The target is a DUF374 domain-containing protein from Acidobacteriota.

Target sequence: MGERTWYPAGRAVGLLLRAWRLTVRVEARNREVLTSPYVLALWHGRMIGSLMDNFDTGCVAMVSRSNDGALAAGIAEQLGIVAARGSSSRGGREALSEMEDMMRGGAVPFGALTVDGPRGPWREVKPGVIALARRLRAPLIPITFSCRRAWVLRSWDRMVLPRPFAKVVVAYGEPWPPERLAGESTDVLRGVAQAINALTASLDREVAGRELWPPA

Starting nanobody, numbered sequentially along its chain: EVQLLESGGGEVQPGGSLRLSCAASGFTISGSHMSWYRQAPGKQREWVSTIFGGGITTYAESVKGRFTISRDNAKNTLYLQMSSLRAEDTAVYYCAKQKGPSEAVVNPESQYWGQGTLVTVKP

This is the structural model for those sequences.
């Protein structure tokens, strides 16, 4: 029932994001590290600009089956992104298993995980997300973006929105091979957070001339 | 309405080549995720290859290196170039357009289908 209302609303939002994308200039850094399969890891608050380098890629992302999930699925599909939501409520597969199956079967080229989402806390890597990344047996690659002119929302994720006509720079970090993810969980969580934070802070200083978020 | 019309099937010797075409109407192919599937006699329909709206391509392991998916936006036509054909490639080949979300990327019920074109690789 919510699907019939929220999904079309999501598709409309996706169209607006495409229009927004046309107003900005997108430049990518270190994209050569991307060799399928891989999993992109990002902070929830840096996803809008990062997404602008990834329209129509067939990237798979996990989306809940709630009304918010229906909205997100509509957005993702309008943008050419594959939403893994799981099967029916009865005997169906979890979104995780669906994402894993698609990636293992080769039907999608890569996946993406917002490692502090969907509800935070802000810039805290969730253990379950790392456990998921281990199961996917693909390198985990930090991704972030920065831009010269941005709005930074007061939301839980301090979402960064590029202003229209801004230059958006999307950066890909050094890959974390699966064996590096297998280490001590606390160390892995801290290391992943540190990698995304360092990439983000460095890019902010280069592109915006200042850090858009307070120091971690 | 979405319409897909496959052509180019036929008989071929092992090691030979064929190029399948899928003429699309009712939508613009360049912004769509398009796939080829195949169904051998007595078997389930299986995914072969996909081209995503942005141009990225993916292939089933069984056909990787031998098949190439492509499209011609001016003709609104999807192609599958098949080479090094084997007896196990014998099947009816279907062009498909995804109806909706990703949960259905490999789910046959989530596709618009063409009528299919038969490819026979002689023993």
């Amino acid at each position: 029932m919510g699907e019939r209302t929220w999904y079309p609303a999501g598709r409309a939002v996706g169209l607006l994001l495409r229009a927004w994308r046309l107003t900005v200039r997108v430049e990518a850094r270190n994209r050569e590290v991307l060799t399928s399969p891989y999993v992109l890891a990002l902070w929830h608050g840096r996803m809008i600009g990062s997404l602008m380098d990834n329209f129509d890629t067939g990237c798979v992302a996990m989306v809940s089956r709630s009304n918010d999930g229906a909205l997100a699925a509509g957005i993702a599909e309008q943008l050419g992104i594959v939403a893994a939501r799981g099967s029916s409520s009865r005997g169906g597969r979890e979104a995780l298993s669906e994402m894993e199956d698609m990636m293992r079967g080769g039907a999608v080229p890569f996946g993406a995980l917002t490692v502090d989402g969907p509800r935070g806390p802000w810039r805290e890597v969730k253990p379950g997300v790392i456990a998921l990344a281990r199961r996917l047996r693909a390198p985990l690659i930090p991704i972030t973006f920065s831009c010269r002119r941005a709005w930074v929302l007061r939301s839980w994720d301090r979402m960064v929105l590029p202003r229209p006509f801004a230059k958006v720079v999307v950066a890909y970090g050094e890959p974390w091979p699966p064996e590096r993810l297998a280490g001590e969980s606390t160390d892995v969580l801290r290391g992943v957070a540190q990698a995304i934070n360092a990439l983000t802070a460095s890019l902010d200083r280069e592109v915006a001339g200042r850090e858009l978020w307070p120091p971690a | 309405e979405v319409q897909l019309l496959e052509s180019g099937g036929g008989e071929v010797q092992p090691g030979g080549s064929l190029r399948l075409s899928c003429a699309a109407s009712g939508f613009t192919i360049s912004g769509s995720h398009m796939s080829w599937y195949r169904q051998a006699p007595g078997k389930q329909r299986e995914w072969v290859s996909t081209i995503f709206g942005g141009g990225i391509t993916t292939y089933a392991e069984s056909v990787k290196g031998r098949f190439t998916i492509s499209r011609d936006n001016a003709k609104n036509t999807l192609y599958l170039q098949m080479s090094s054909l084997r007896a196990e490639d014998t099947a009816v080949y279907y062009c498909a357009k995804q109806k909706g979300p990703s949960e259905a990327v490999v789910n046959p019920e989530s596709q618009y289908w063409g009528q299919g074109t038969l490819v026979t690789v002689k023993p």

All structures and effects here are computed predictions rather than measurements, and real binding may differ.

What does G55E do in the nanobody's CDR2? It is predicted to be harmful, so the starting design remains the parent, the design each step builds on. G55 only grazes target D56, and with glutamate the binder cannot be placed reliably. Repulsion between the acids, or the loss of glycine's flexibility, may be responsible.

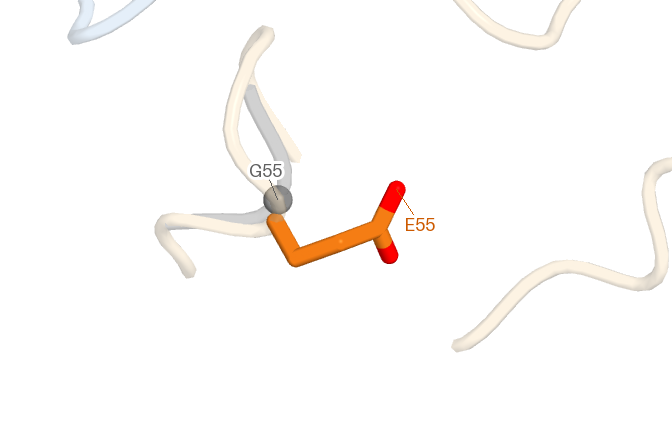
G55E laid onto the parent's pose, with the old side chain gray, the new one orange and no target residue (otherwise blue) near enough to draw. Only one of the repeated predictions is pictured each time, with dashes for its possible hydrogen bonds; a bond that most other predictions lack is treated as absent in the text.

How does T58I/P101L/A104P, spanning CDR2 and CDR3, fare? It brings a large predicted loss. In the parent, T58 hydrogen-bonds to the backbone of target A107 and rests against A107, V108 and P109, while P101 meets target Y7 and A104 skims target E98. The variant has no dependable pose. Isoleucine cannot make threonine's hydrogen bond, but this step singles out no mutation.

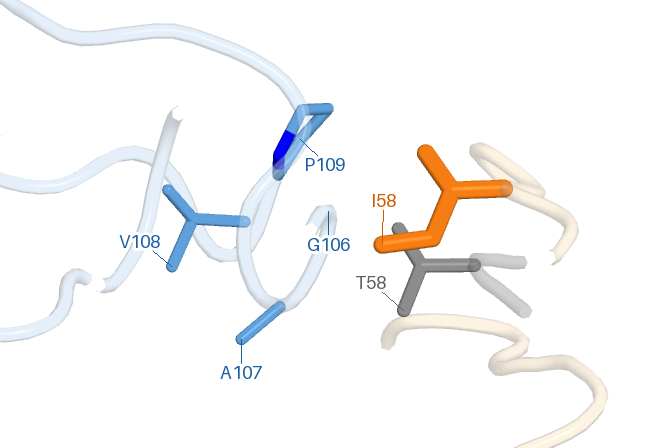
T58I beside target G106, A107, V108 and P109.

What follows from F52S/G100N/S102Y in the same two loops? The predicted loss is large, and the binder's placement becomes uncertain. Serine removes the F52 ring that covers target T57, G58, V108 and P109, a plausible cost. Added bulk may also matter at G100, close to target Y7 and E77, or at S102, whose backbone hydrogen-bonds to E77.

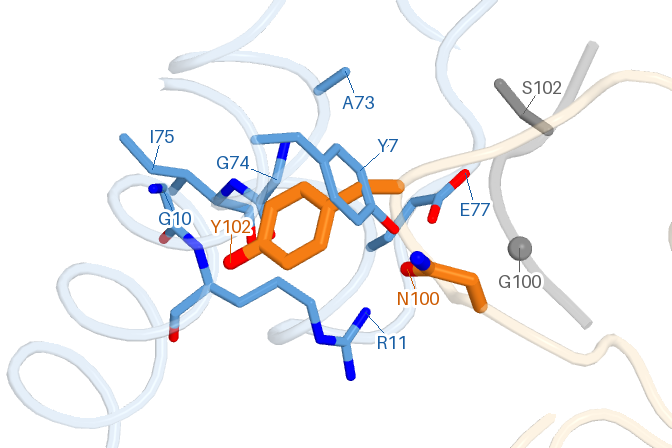
S102Y and G100N laid onto the parent's pose, near target Y7, A73 and E77.

What about G100R alone, in CDR3? This is a large predicted gain and becomes the parent. Glycine hardly reaches target Y7 and E77, whereas the long arginine hydrogen-bonds to Y7. The pose also shifts: binder H33 meets target D56, P101 meets target G80, and S102 adds a hydrogen bond to target E77, although T58 leaves target V108. The benefit may come from this rearrangement as well as from arginine's own bond.

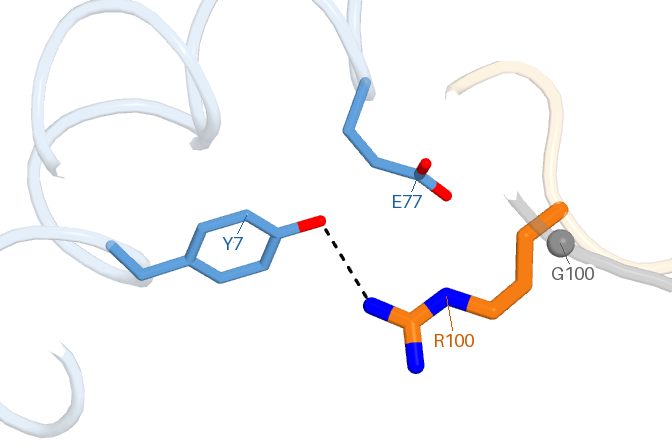
G100R with target Y7 and E77, the old binder laid onto the new pose.

How does the neighboring mutation P101L compare? It is predicted to be harmful and is dropped. Proline touches target G80, and leucine extends that contact to target E77 and V82. However, binder R100 loses its hydrogen bond to target Y7, which may outweigh the extra packing.

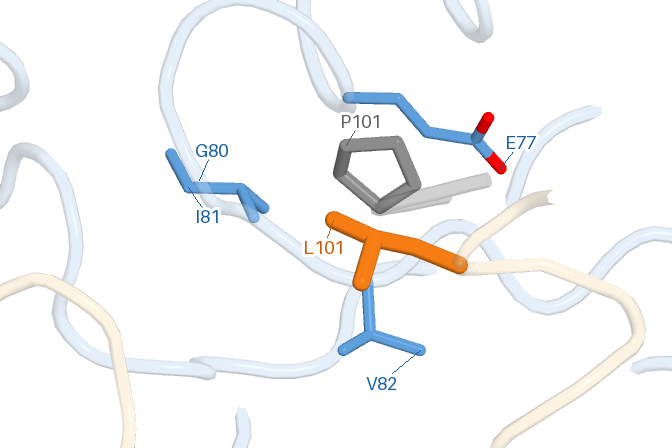
P101L with target E77, G80 and V82, the old binder laid onto the new pose.

What does G53R do in CDR2? The result is a predicted loss. Where glycine only brushes target D56, arginine forms a salt bridge with it and hydrogen-bonds to the backbone of target Q78. But its positive charge lies near target R18, binder H33 loses its contact with D56 and its hydrogen bond to target G80, and binder P101 leaves G80. These costs seem to exceed the benefits.

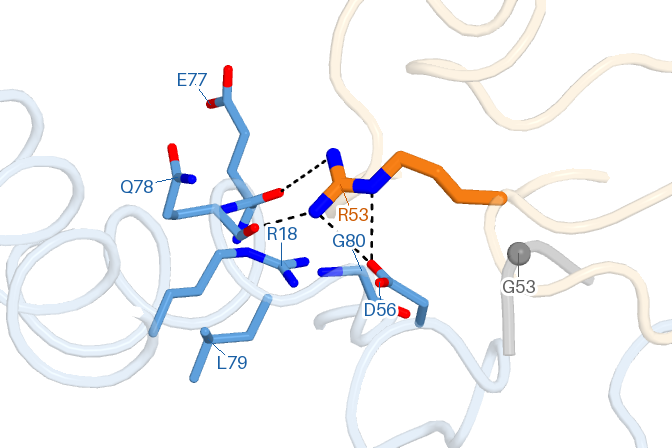
G53R among target R18, D56, Q78 and G80.

What happens with Q98T/R100G/V106T, all in CDR3? A large predicted loss follows. Position 98 makes no lasting contact either way, and T106 touches target A107 less than valine does. Glycine gives up the bond to target Y7, while binder H33 loses its contact with target D56 and its bond to target G80. Reversing the helpful G100R is the likeliest cause, though it is not isolated here.

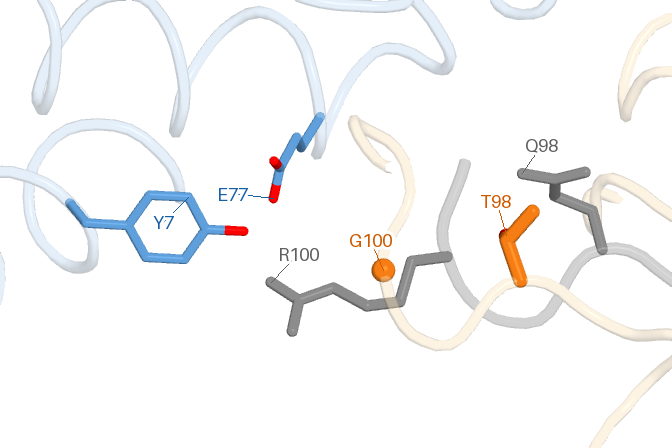
R100G and Q98T with target Y7 and E77.

Does A104P, in CDR3, matter on its own? It is predicted to be harmless but no improvement, so the parent stays. Alanine and proline both lie against target M102, suggesting that either small nonpolar residue fits. Binder V105 loses contact with target A107 at no evident cost.

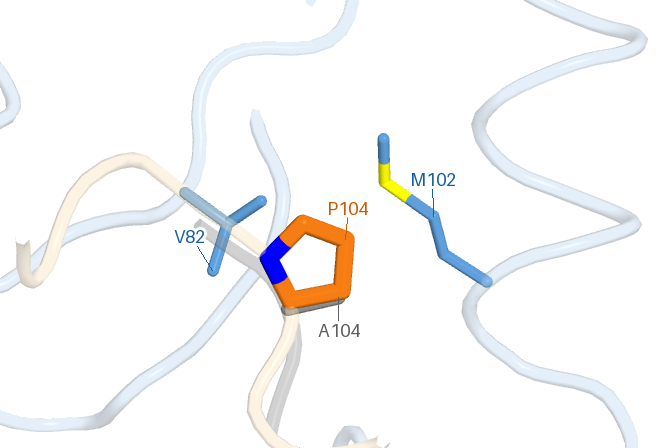
A104P near target V82 and M102.

What is the effect of Y59Q, at the edge of CDR2? The prediction is essentially unchanged, and the mutation is not kept. Tyrosine only skims target G106 and glutamine makes no consistent contact, so the ring probably contributes little to the interface.

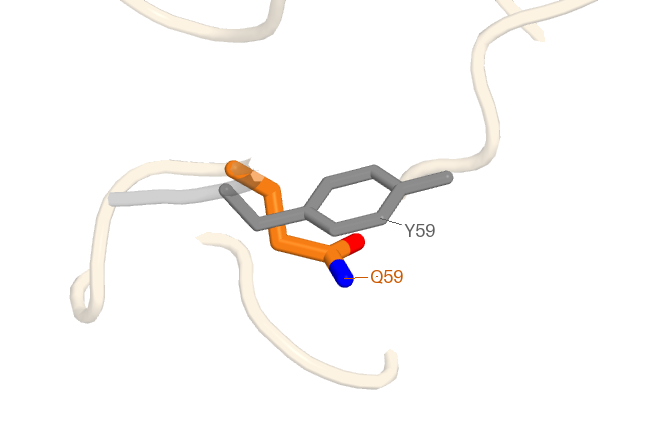
Y59Q, with no target residue near enough to draw.

How does E103I in CDR3 fare? It is predicted to be very harmful. Both side chains merely graze target V82, so direct contacts explain little. The backbone of binder S102, however, loses its hydrogen bond to target E77, suggesting that the branched, nonpolar isoleucine alters the loop's shape.

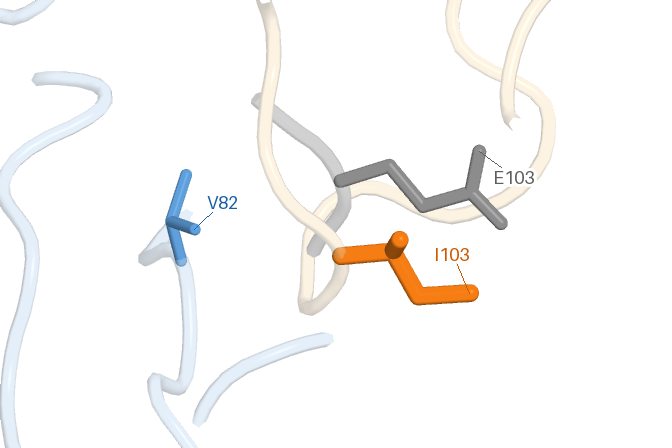
E103I beside target V82.

What comes of I56M/Y59P/R100I, across CDR2 and CDR3? The step gives a large predicted loss and no trustworthy pose. In the parent, I56 sits against target T57 and P109, Y59 grazes target G106, and R100 bonds to target Y7. Isoleucine cannot supply that bond, methionine changes the packing shape, and proline may distort the backbone, but their effects cannot be separated.

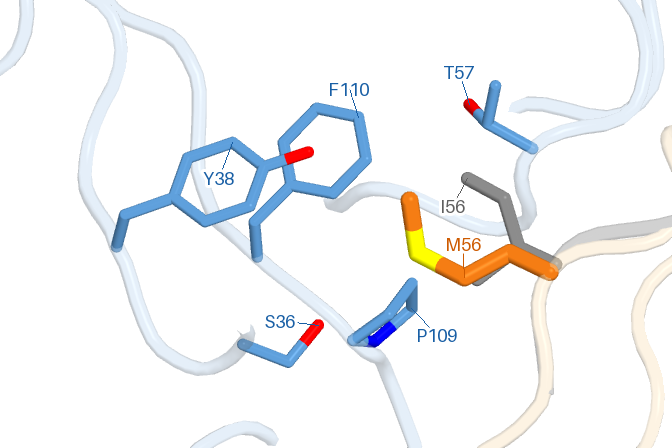
I56M near target Y38, T57 and P109.

And I56F alone? This too is a large predicted loss. Isoleucine's packing against target T57 and P109 gives way to a glancing contact with target Y38, and a new contact between binder S102 and target A76 does not compensate. Both side chains are hydrophobic, so shape appears to matter here.

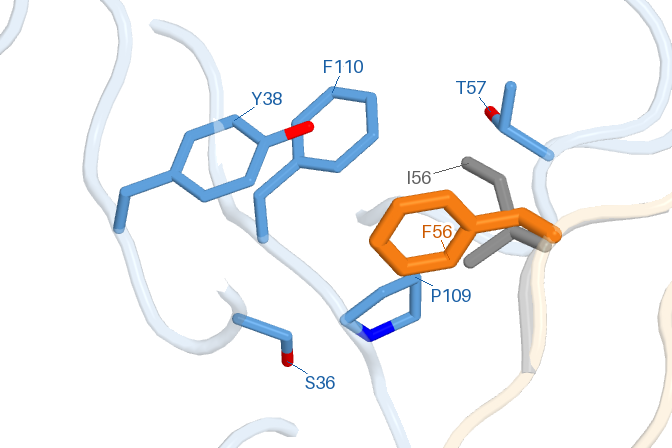
I56F near target Y38, T57 and P109.

What does G53R/P101L/V105P do across CDR2 and CDR3? It yields a predicted gain and becomes the parent. R53 turns a faint contact with target D56 into a salt bridge, still near target R18. L101 keeps proline's contact with target G80 and adds packing and a backbone hydrogen bond to target E77, while P105, like valine, rests on target A107. Binder R100 and S102 gain packing on target E77 and A76 respectively, although H33 loses its D56 contact and G80 bond. G53R and P101L are each predicted to be harmful alone, so context matters. Proline may set CDR3 in a shape that accommodates them, but V105P is never tested separately.

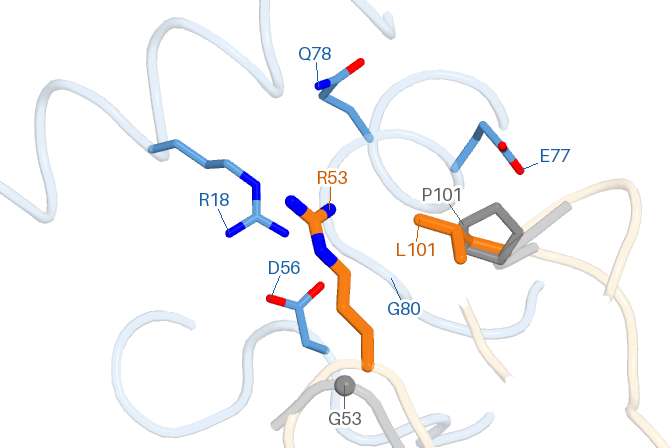
P101L and G53R with target R18, D56, E77 and G80.

How does V106T, in CDR3, affect this parent? It is predicted to be helpful and is carried forward. Valine presses against target A107, whereas threonine lightly touches target M102 and A107, and binder F52 gains contact with target V108. A polar residue of similar size may let the interface settle differently, though its own contacts do not explain the gain. Its earlier appearance in a losing trio says little about its individual effect.

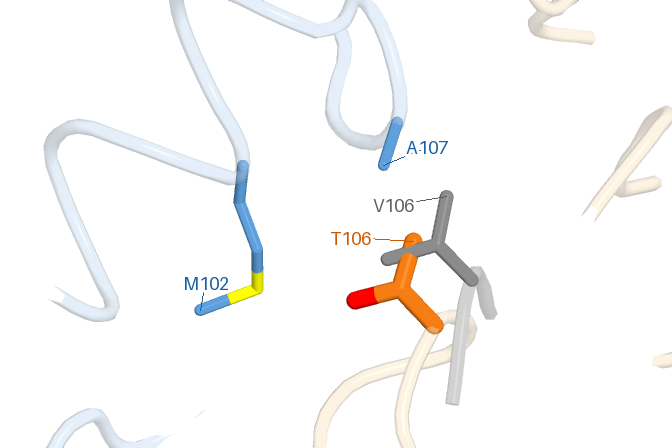
V106T beside target M102 and A107.

What does H33F do in CDR1? It produces a predicted loss and is not kept. Histidine lies against target G80, and phenylalanine touches both G80 and target G58. The contacts do not account for the loss, though the smaller, polar ring may better suit the exposed backbone of these glycines.

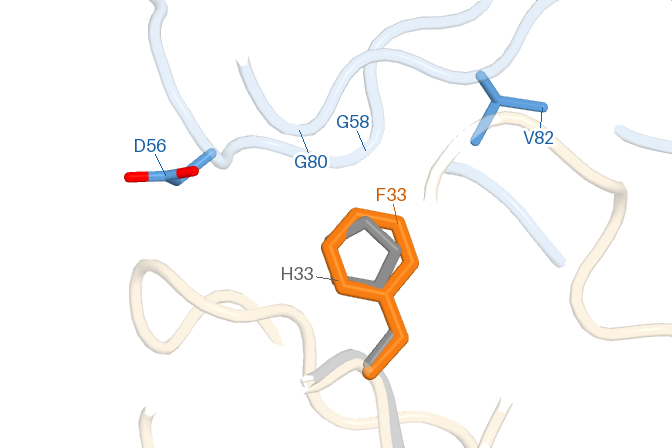
H33F among target D56, G58, G80 and V82.

The best design carries G53R/G100R/P101L/V105P/V106T, with a confidently modelled interface and a large predicted gain over the start.

Final sequence: EVQLLESGGGEVQPGGSLRLSCAASGFTISGSHMSWYRQAPGKQREWVSTIFRGGITTYAESVKGRFTISRDNAKNTLYLQMSSLRAEDTAVYYCAKQKRLSEAPTNPESQYWGQGTLVTVKP

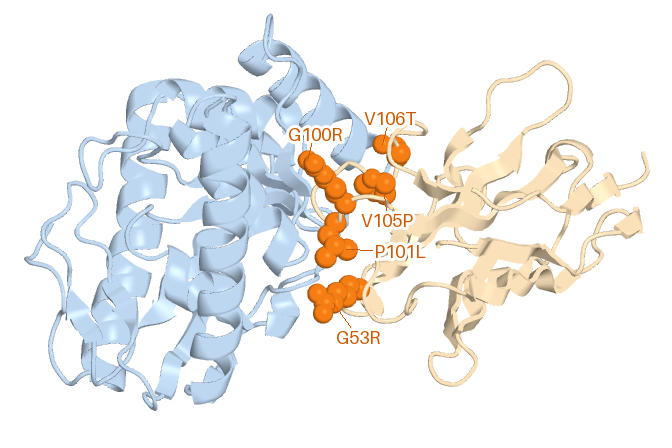
The final complex, with the target pale blue, the binder pale orange and side chains that differ from the start as orange spheres.

Against this target, the predictions favor a binder that covers the loops at target D56 to G58 and G106 to P109 with well-fitted side chains: aromatic W47 and F52, branched I56, and T58 with its hydrogen-bonding hydroxyl. Target D56 pairs with the backbone of binder G54 and the charge of R53, while target G80 favors histidine over phenylalanine at binder position 33.

In CDR3, they favor arginine at 100, which first bonds to target Y7 and ultimately joins L101 and S102 around target E77. The small, polar S102 also bonds backbone to backbone with target A83. Compact residues at binder positions 104 to 106 suit target M102 and A107, and R53 and L101 are favored only in the combination that includes P105. The predictions argue against glutamate at binder position 55, phenylalanine at 56 and isoleucine at 103, and call for caution whenever extra packing costs an existing hydrogen bond.